# Mutating a nanobody against a Mucilaginibacter response regulator

The target is a response regulator from Mucilaginibacter, possibly a single domain of it.

Target sequence: MTKTMFKKILVVEDDRKTLSSLYTLLMQHGYEVQTLTEAEYIFQEVTAFNPHLILLGALSHGSNGAMICAALKSAPLTSKIPVISVLGSKQSLVKLYENADCSPDDFIMKPINAQVLLNKIEYRFIAN

Starting nanobody, numbered sequentially along the chain: EVQLVESGGGLVQAGGSLRLSCVASGIDISKHVLAWYRQPPGNERDWVATIWRSLLLYADSVKGRFTVSRDNAKNTLYLQMNSLEPEDTATYYCWDLNTAIWGQGTLVTVSS

Backbone model:
Amino acid sequence: MTKTMFKKILVVEDDRKTLSSLYTLLMQHGYEVQTLTEAEYIFQEVTAFNPHLILLGALSHGSNGAMICAALKSAPLTSKIPVISVLGSKQSLVKLYENADCSPDDFIMKPINAQVLLNKIEYRFIAN
Amino acid sequence: EVQLVESGGGLVQAGGSLRLSCVASGIDISKHVLAWYRQPPGNERDWVATIWRSLLLYADSVKGRFTVSRDNAKNTLYLQMNSLEPEDTATYYCWDLNTAIWGQGTLVTVSS
């Protein structure tokens, strides 16, 4: 078997049911997972955990998710961490396209298909 | 040569207000992710607020009472602290995510 590096994933999601499902899925796939329900703390958590990938969930309180993605991409210490946006609605998708500064590496729409998500994550770790 | 220098700390009565300043040199604060942290006596350093362009983020403990802002012409980051409580007593630091540089801190003491 190939020696594997344990990869660290930060999951940011304020819906507790979705967060619990993602946590379980990713842990069962062998990832080290930290979770965050309050996206306002993302910069503190990123610097403490040093994730290799961020799942940035659709946040129920407006467009802060797109601005947070753009801020992560603006700073050298965090700009290379792949960001996959988890989107809950067509309106969230429209806001993603309207924010030219936000460039997540990929996105996935709810309801989340587990195998599609795992493939997108694995692609980011192989491609990088 | 990146430096962050905090000032404006002091002794204030509960319910009072203070404005902290963080003067930056060696960077253009309008392009960086900047934050305030605080360290209560005998405790770990806690995140308070973050500013990047129009993005403003606050810890739950300070929402509605504290406001982070900047003056790009003075290359200065501010923290306006209103309705101060004894629990706000701490050394306050500014921090630049882009360079990982901390200021030296300014002490705020809130008396009852």

Every structure and outcome here is a model's prediction of the interface, and none comes from a lab measurement.

## L55R/A59L

The CDR2 mutations L55R/A59L come out far behind the starting nanobody in the prediction. Originally, L55 rests against the target's helical residues M67 and I68, and A59 meets the target's Y41. The variant cannot be placed reliably on the target. Arginine brings a charge to a greasy patch and leucine needs more room than alanine, so either could be responsible.

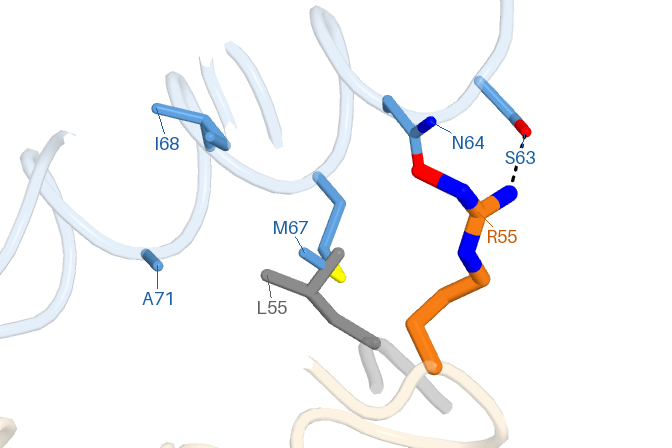
L55R near the target's N64, M67 and I68, with the old side chain gray, the new one orange and target residues blue. Here and below, any dashes link polar atoms that lie close in one sampled model; only those that persist from model to model count as bonds in the text.

## A59V/N98R

The predicted effect of A59V/N98R is strongly negative. In the parent sequence, N98 in CDR3 lies against the target's loop residues A75 and P76, which offer arginine no countercharge. Valine, meanwhile, adds a branch beside the target's Y41. The model finds no convincing complex, and both failures so far enlarge A59, hinting that space there is tight.

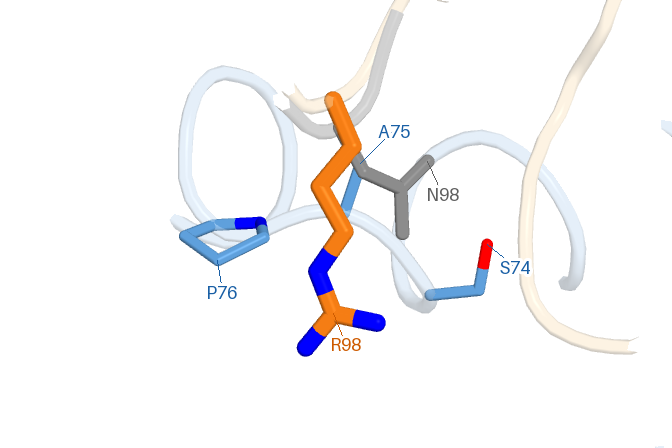
N98R beside the target's S74, A75 and P76.

## T50S/L57M

T50S/L57M, both in CDR2, is predicted to be highly deleterious. The binder's T50 only grazes the target's F43, while L57 sits against both E40 and F43. Removing a methyl group and swapping leucine for flexible methionine look like mild changes, yet the binding mode becomes uncertain. The fit around the target's aromatic ring may depend on exact shape.

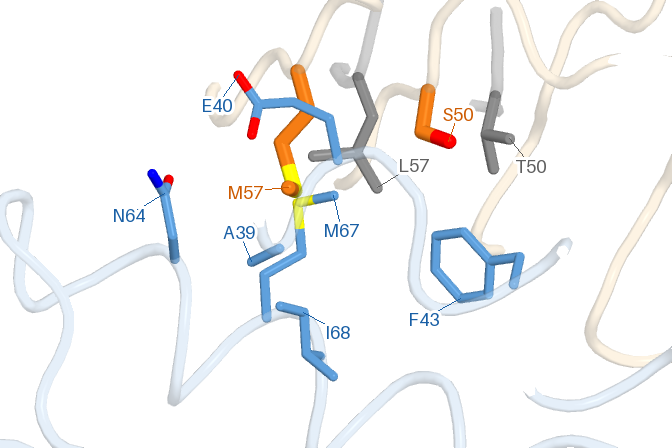
L57M and T50S with the target's E40, F43 and neighboring residues.

## L55V/L57R

With L55V/L57R, the nanobody falls far behind in the prediction. Valine has less reach toward the target's M67 and I68 than leucine. Arginine at 57 could in principle pair with the target's E40, but it displaces a hydrophobic partner of F43. No dependable pose emerges, so there is no evidence that such a salt bridge forms.

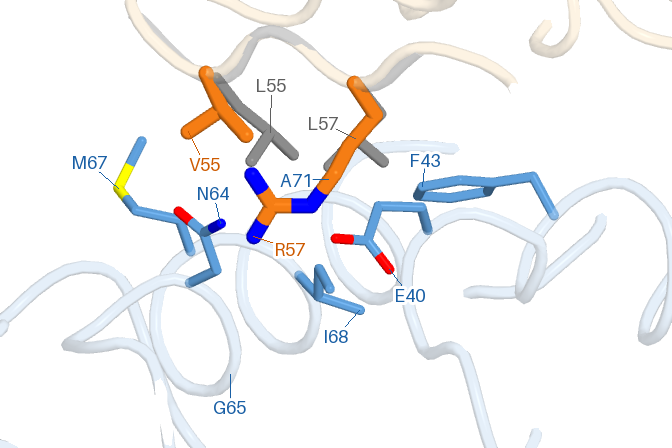
L57R and L55V overlaid on the parent's pose, near the target's E40, F43, M67 and I68.

## W52F/R53K

The CDR2 pair W52F/R53K is predicted to be beneficial. Phenylalanine covers the same helical patch as tryptophan, the target's M67, A70, A71 and S74, though it cannot keep the hydrogen bond to S74. Lysine preserves arginine's salt bridge to the target's D101 and also leans on M67.

Elsewhere, the binder's V33 reaches the target's A71, and N98 gains a hydrogen bond to the backbone of S74. The binder's W95 and N98 lose touch with T47 and P76, respectively. The gain may come from this resettling, and neither mutation can take sole credit. Both enter the parent sequence.

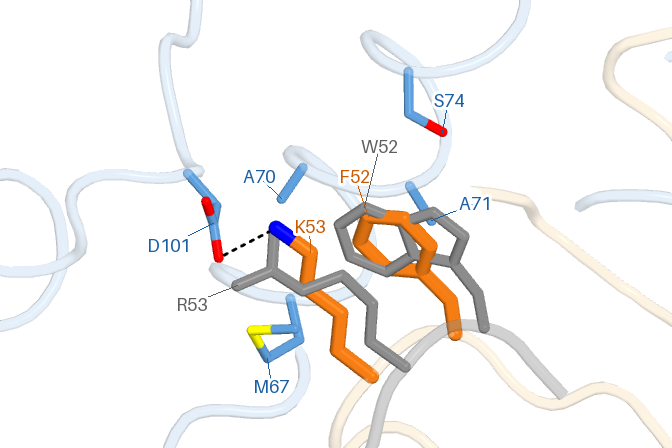
W52F and R53K with the target's M67, A70, A71, S74 and D101.

## V33I/F52L

V33I/F52L is predicted to be very harmful. V33 in CDR1 touches the target's F43 and A71, and isoleucine extends it by one carbon. Leucine at 52 stays hydrophobic but gives up the flat ring lying over the target's A70 and A71. The model no longer settles on a complex, perhaps because such small target residues need a broad partner.

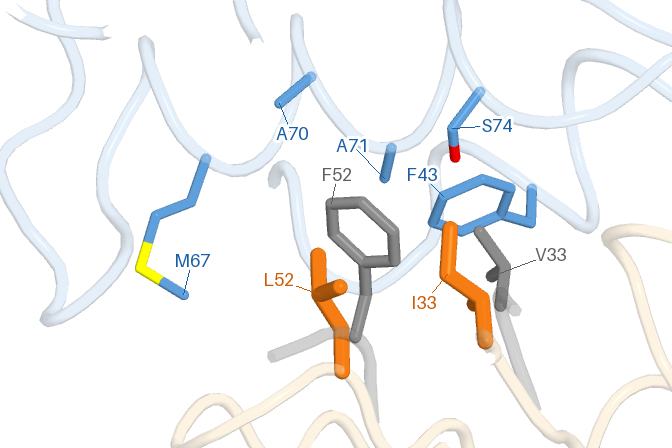
F52L and V33I among the target's F43, M67, A70, A71 and S74.

## V33I/L97F

V33I/L97F comes out ahead in the prediction. I33 keeps valine's contacts with the target's F43 and A71. In CDR3, phenylalanine at 97 retains leucine's contacts with F43 and A75 and extends to the target's L77 and T78. The larger ring plausibly fills the space between helix and loop better, although I33 may contribute too.

Both mutations are carried forward. Since isoleucine is acceptable here, F52L becomes the likelier cause of the previous result.

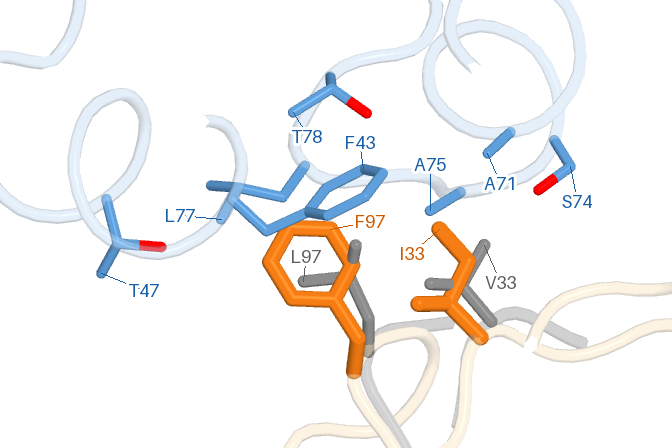
L97F and V33I with the target's F43, A71, A75, L77 and T78.

## S54I/L55A

For S54I/L55A, the predicted effect is severely negative, and the pose is unresolved. S54 in CDR2 only brushes the target's M67, whereas L55 now contacts N64, M67 and I68. Alanine removes most of that side chain. Isoleucine next door probably cannot stand in for it, and may itself strain the binder's loop.

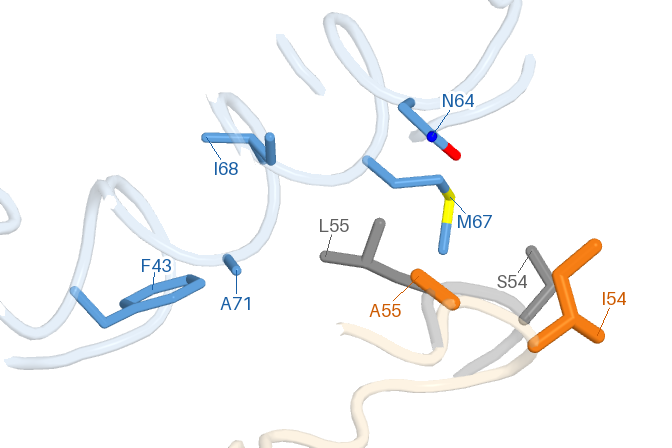
L55A and S54I near the target's N64, M67 and I68.

## L55G/Y58Q

L55G/Y58Q lands far behind the parent sequence in the prediction, without a credible docking position. Glycine strips away the side chain facing the target's N64, M67 and I68 and loosens the backbone. Y58 in CDR2 has only marginal contact with the target's E40, making L55G the stronger suspect, though glutamine could affect the nanobody's own structure.

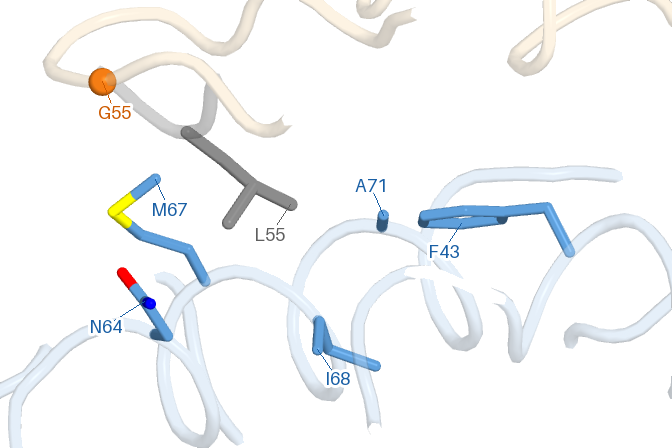
L55G opposite the target's N64, M67 and I68.

## K53R/Y58F

K53R/Y58F is predicted to be neutral. Like lysine, arginine touches the target's M67 and forms a salt bridge with D101, against which it also rests. Phenylalanine at 58 skims the target's E40 just as tyrosine does. Either positive side chain seems to serve at 53, and the tyrosine hydroxyl appears dispensable. The parent sequence keeps K53 and Y58.

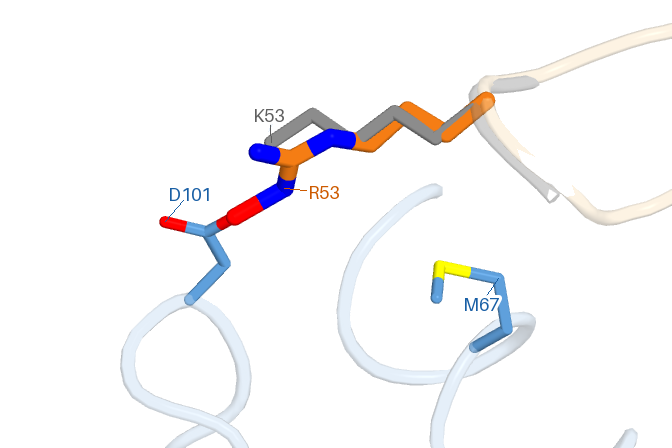
K53R with the target's M67 and D101.

## I33N/F52L

The combination I33N/F52L is predicted to be strongly deleterious. Asparagine puts a polar amide where isoleucine meets the target's nonpolar F43 and A71, and leucine again removes the ring covering M67, A70, A71 and S74. The model cannot place this variant with confidence. Because F52L has already appeared in a failing pair, this says little about asparagine alone.

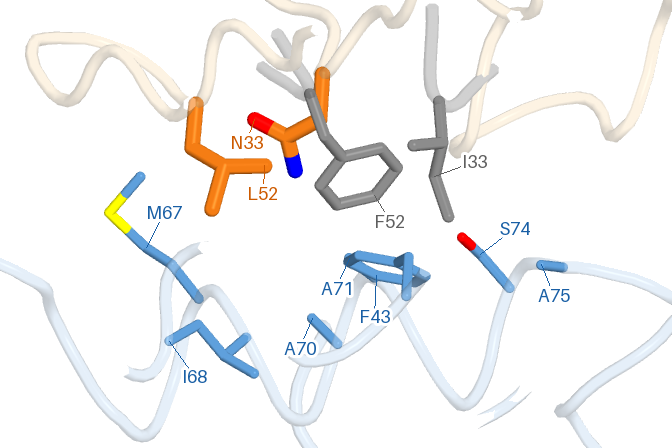
F52L and I33N with the target's F43, M67, A70, A71 and S74.

## F52W/K53N

F52W/K53N has a large negative predicted effect, leaving no trustworthy pose. Tryptophan occupied the patch around the target's A70 and A71 in the starting design, so suspicion falls more on asparagine. It lacks both lysine's charge for the target's D101 and its long aliphatic stem for M67. Tryptophan could also fit differently now that I33 and F97 are present.

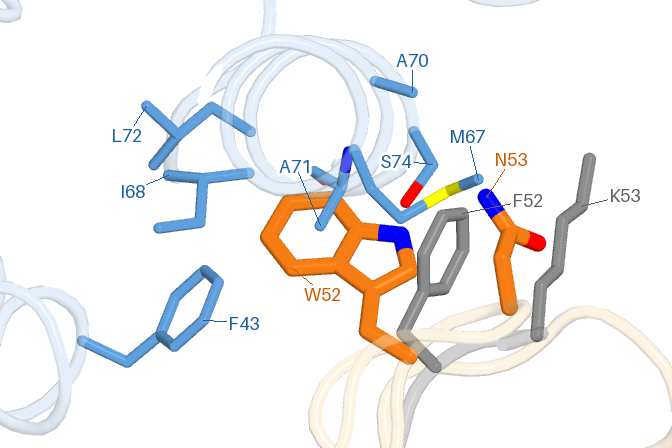
F52W and K53N overlaid on the parent's pose, near the target's M67, A70, A71 and S74.

## L55I/F97W

The variant L55I/F97W is predicted to be severely harmful. Isoleucine moves leucine's branch closer to the backbone, changing the shape offered to the target's N64, M67 and I68. Tryptophan may be too large for the space F97 occupies among the target's F43, A75, L77 and T78. With no reliable complex to inspect, these explanations cannot be separated.

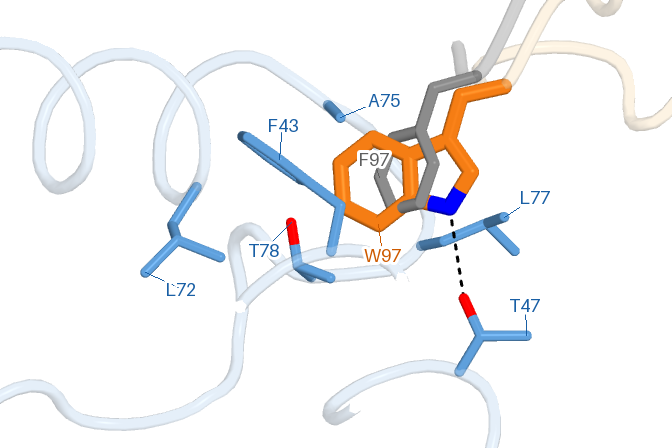
F97W among the target's F43, T47, A75, L77 and T78.

## I33V/F52W

Restoring two starting residues with I33V/F52W comes out behind in the prediction, though the pose survives. W52 regains its hydrogen bond to the target's S74, but V33 touches only F43 and no longer reaches A71. The binder also loses the salt bridge from framework K63 to the target's E40, F97's contact with L77, and N98's hydrogen bond to the S74 backbone. Valine may be too short to fill its space when tryptophan is at 52. The parent sequence stays as it is.

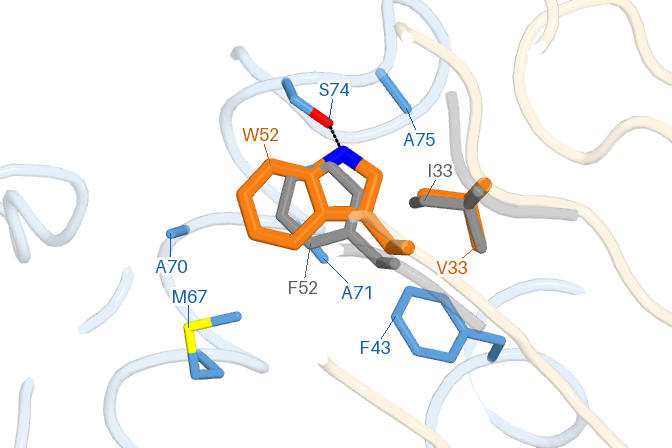
F52W and I33V with the target's F43, M67, A70, A71 and S74.

## L55I/A59L

The prediction puts L55I/A59L far behind, with the binding mode undetermined. A59 has only a faint contact with the target's Y41 in the parent sequence, but that need not mean there is room for leucine. Isoleucine again reshapes the side chain facing the target's N64, M67 and I68. Each mutation has already appeared in another failing pair, so both remain suspect.

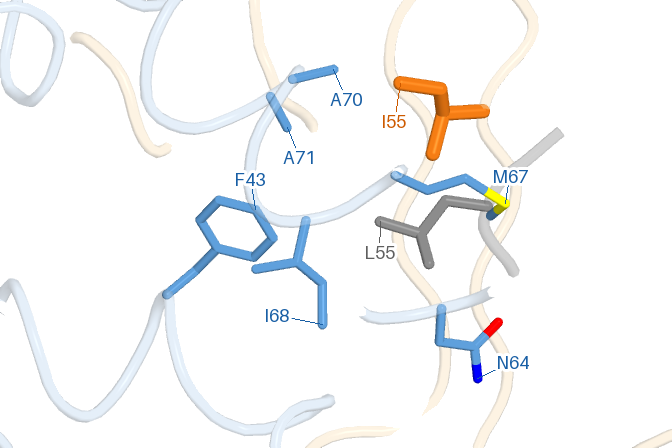
L55I near the target's N64, M67 and I68.

## F52W/W95S

F52W/W95S is predicted to be helpful. Tryptophan at 52 keeps the contacts with the target's M67, A70, A71 and S74 and restores the hydrogen bond to S74. The binder's N98 recovers its contact with P76 but loses its bond to the S74 backbone. K53's salt bridge to the target's D101 also disappears, so that pairing looks optional.

Position 95 in CDR3 has no steady target contact as either tryptophan or serine, so the contacts do not explain its role. Unlike the earlier F52W variants, this one keeps both I33 and K53, which may matter, as may the reduced bulk at 95. Both mutations join the parent sequence.

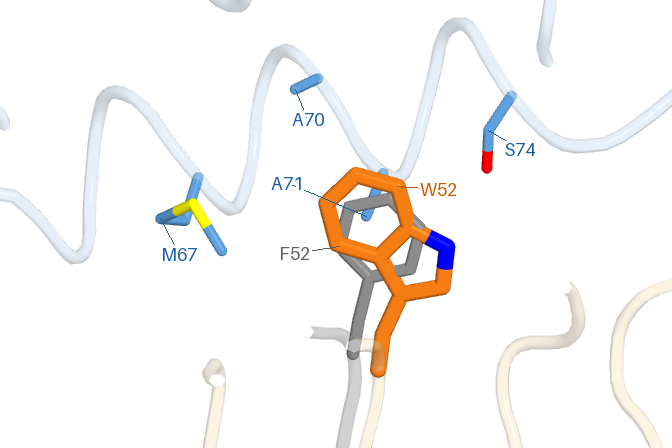
F52W against the target's M67, A70, A71 and S74.

## L57H/N98V

The predicted effect of L57H/N98V is sharply negative, and the model offers no firm placement. Histidine puts a polar ring where leucine meets the target's E40 and F43. Valine replaces the amide beside the target's A75 and P76 with a branched, nonpolar group, which could disturb CDR3. Either change might spoil the fit.

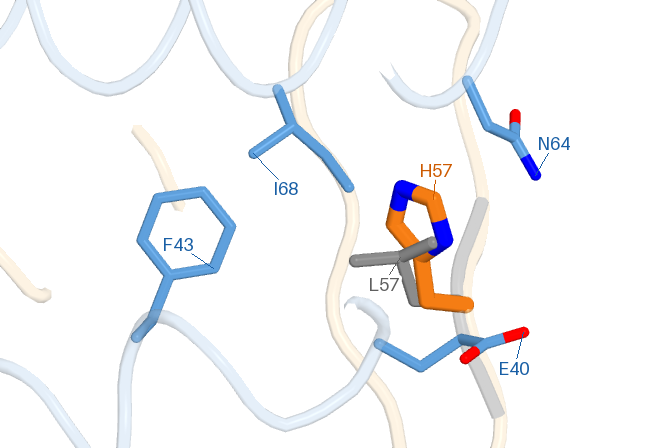
L57H overlaid on the parent's pose, near the target's E40 and F43.

## L55N/F97L

L55N/F97L is predicted to be highly deleterious, with no well-defined complex. Asparagine is close to leucine in size but is a poor chemical match for the target's M67 and I68. Leucine at 97 gives up the ring that contacts the target's F43, A75 and T78. Earlier designs held their pose with L97, which points more toward L55N.

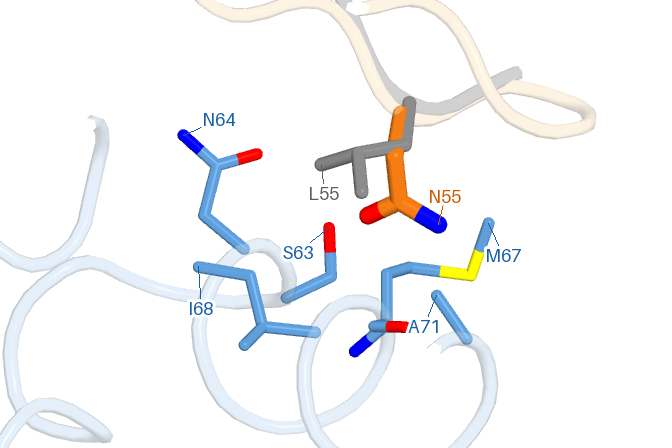
L55N overlaid on the parent's pose, near the target's N64, M67 and I68.

## The final design and what the target wants

The best design is the F52W/W95S variant, which differs from the start by V33I/R53K/W95S/L97F. It comes out far ahead of the starting nanobody in the prediction and has a confidently modelled interface.

Final sequence: EVQLVESGGGLVQAGGSLRLSCVASGIDISKHILAWYRQPPGNERDWVATIWKSLLLYADSVKGRFTVSRDNAKNTLYLQMNSLEPEDTATYYCSDFNTAIWGQGTLVTVSS

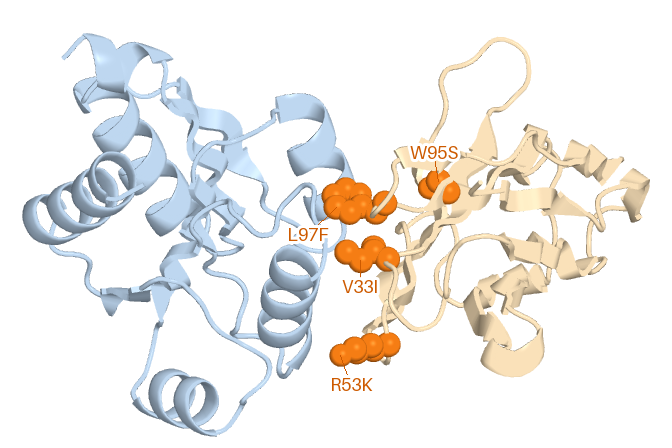
The final complex, with the target pale blue, the nanobody pale orange and side chains that differ from the start as orange spheres.

The predictions favor closely fitted hydrophobic side chains on two neighboring target helices. The binder's I33, T50, L57 and F97 gather around the target's F43, with isoleucine also reaching A71 and phenylalanine extending to A75 and T78. Position 52 appears to need an aromatic ring over the target's M67, A70, A71 and S74, and whether tryptophan or phenylalanine does better depends on the accompanying residues. Leucine is favored at 55, against the target's N64, M67 and I68.

Around this core, the predictions favor lysine or arginine at 53, even without a lasting salt bridge, and asparagine at 98 beside the target's A75 and P76. The unmutated framework contributes too. W47 lies against the target's E40, Y41 and Q44, Y37 hydrogen-bonds to Q44, and K63 pairs with E40. The binder's D60 makes a backbone hydrogen bond with Y41, despite sitting near the target's like-charged E38.

The predictions argue against replacing L55 or L57, even conservatively, and against enlarging A59 or replacing N98. They also disfavor leucine at 52, asparagine at 33 or 53, and tryptophan at 97. Every mutation was tested with a partner, so these warnings are inferences, best supported for L55, where every variant that changed it lost its predicted pose.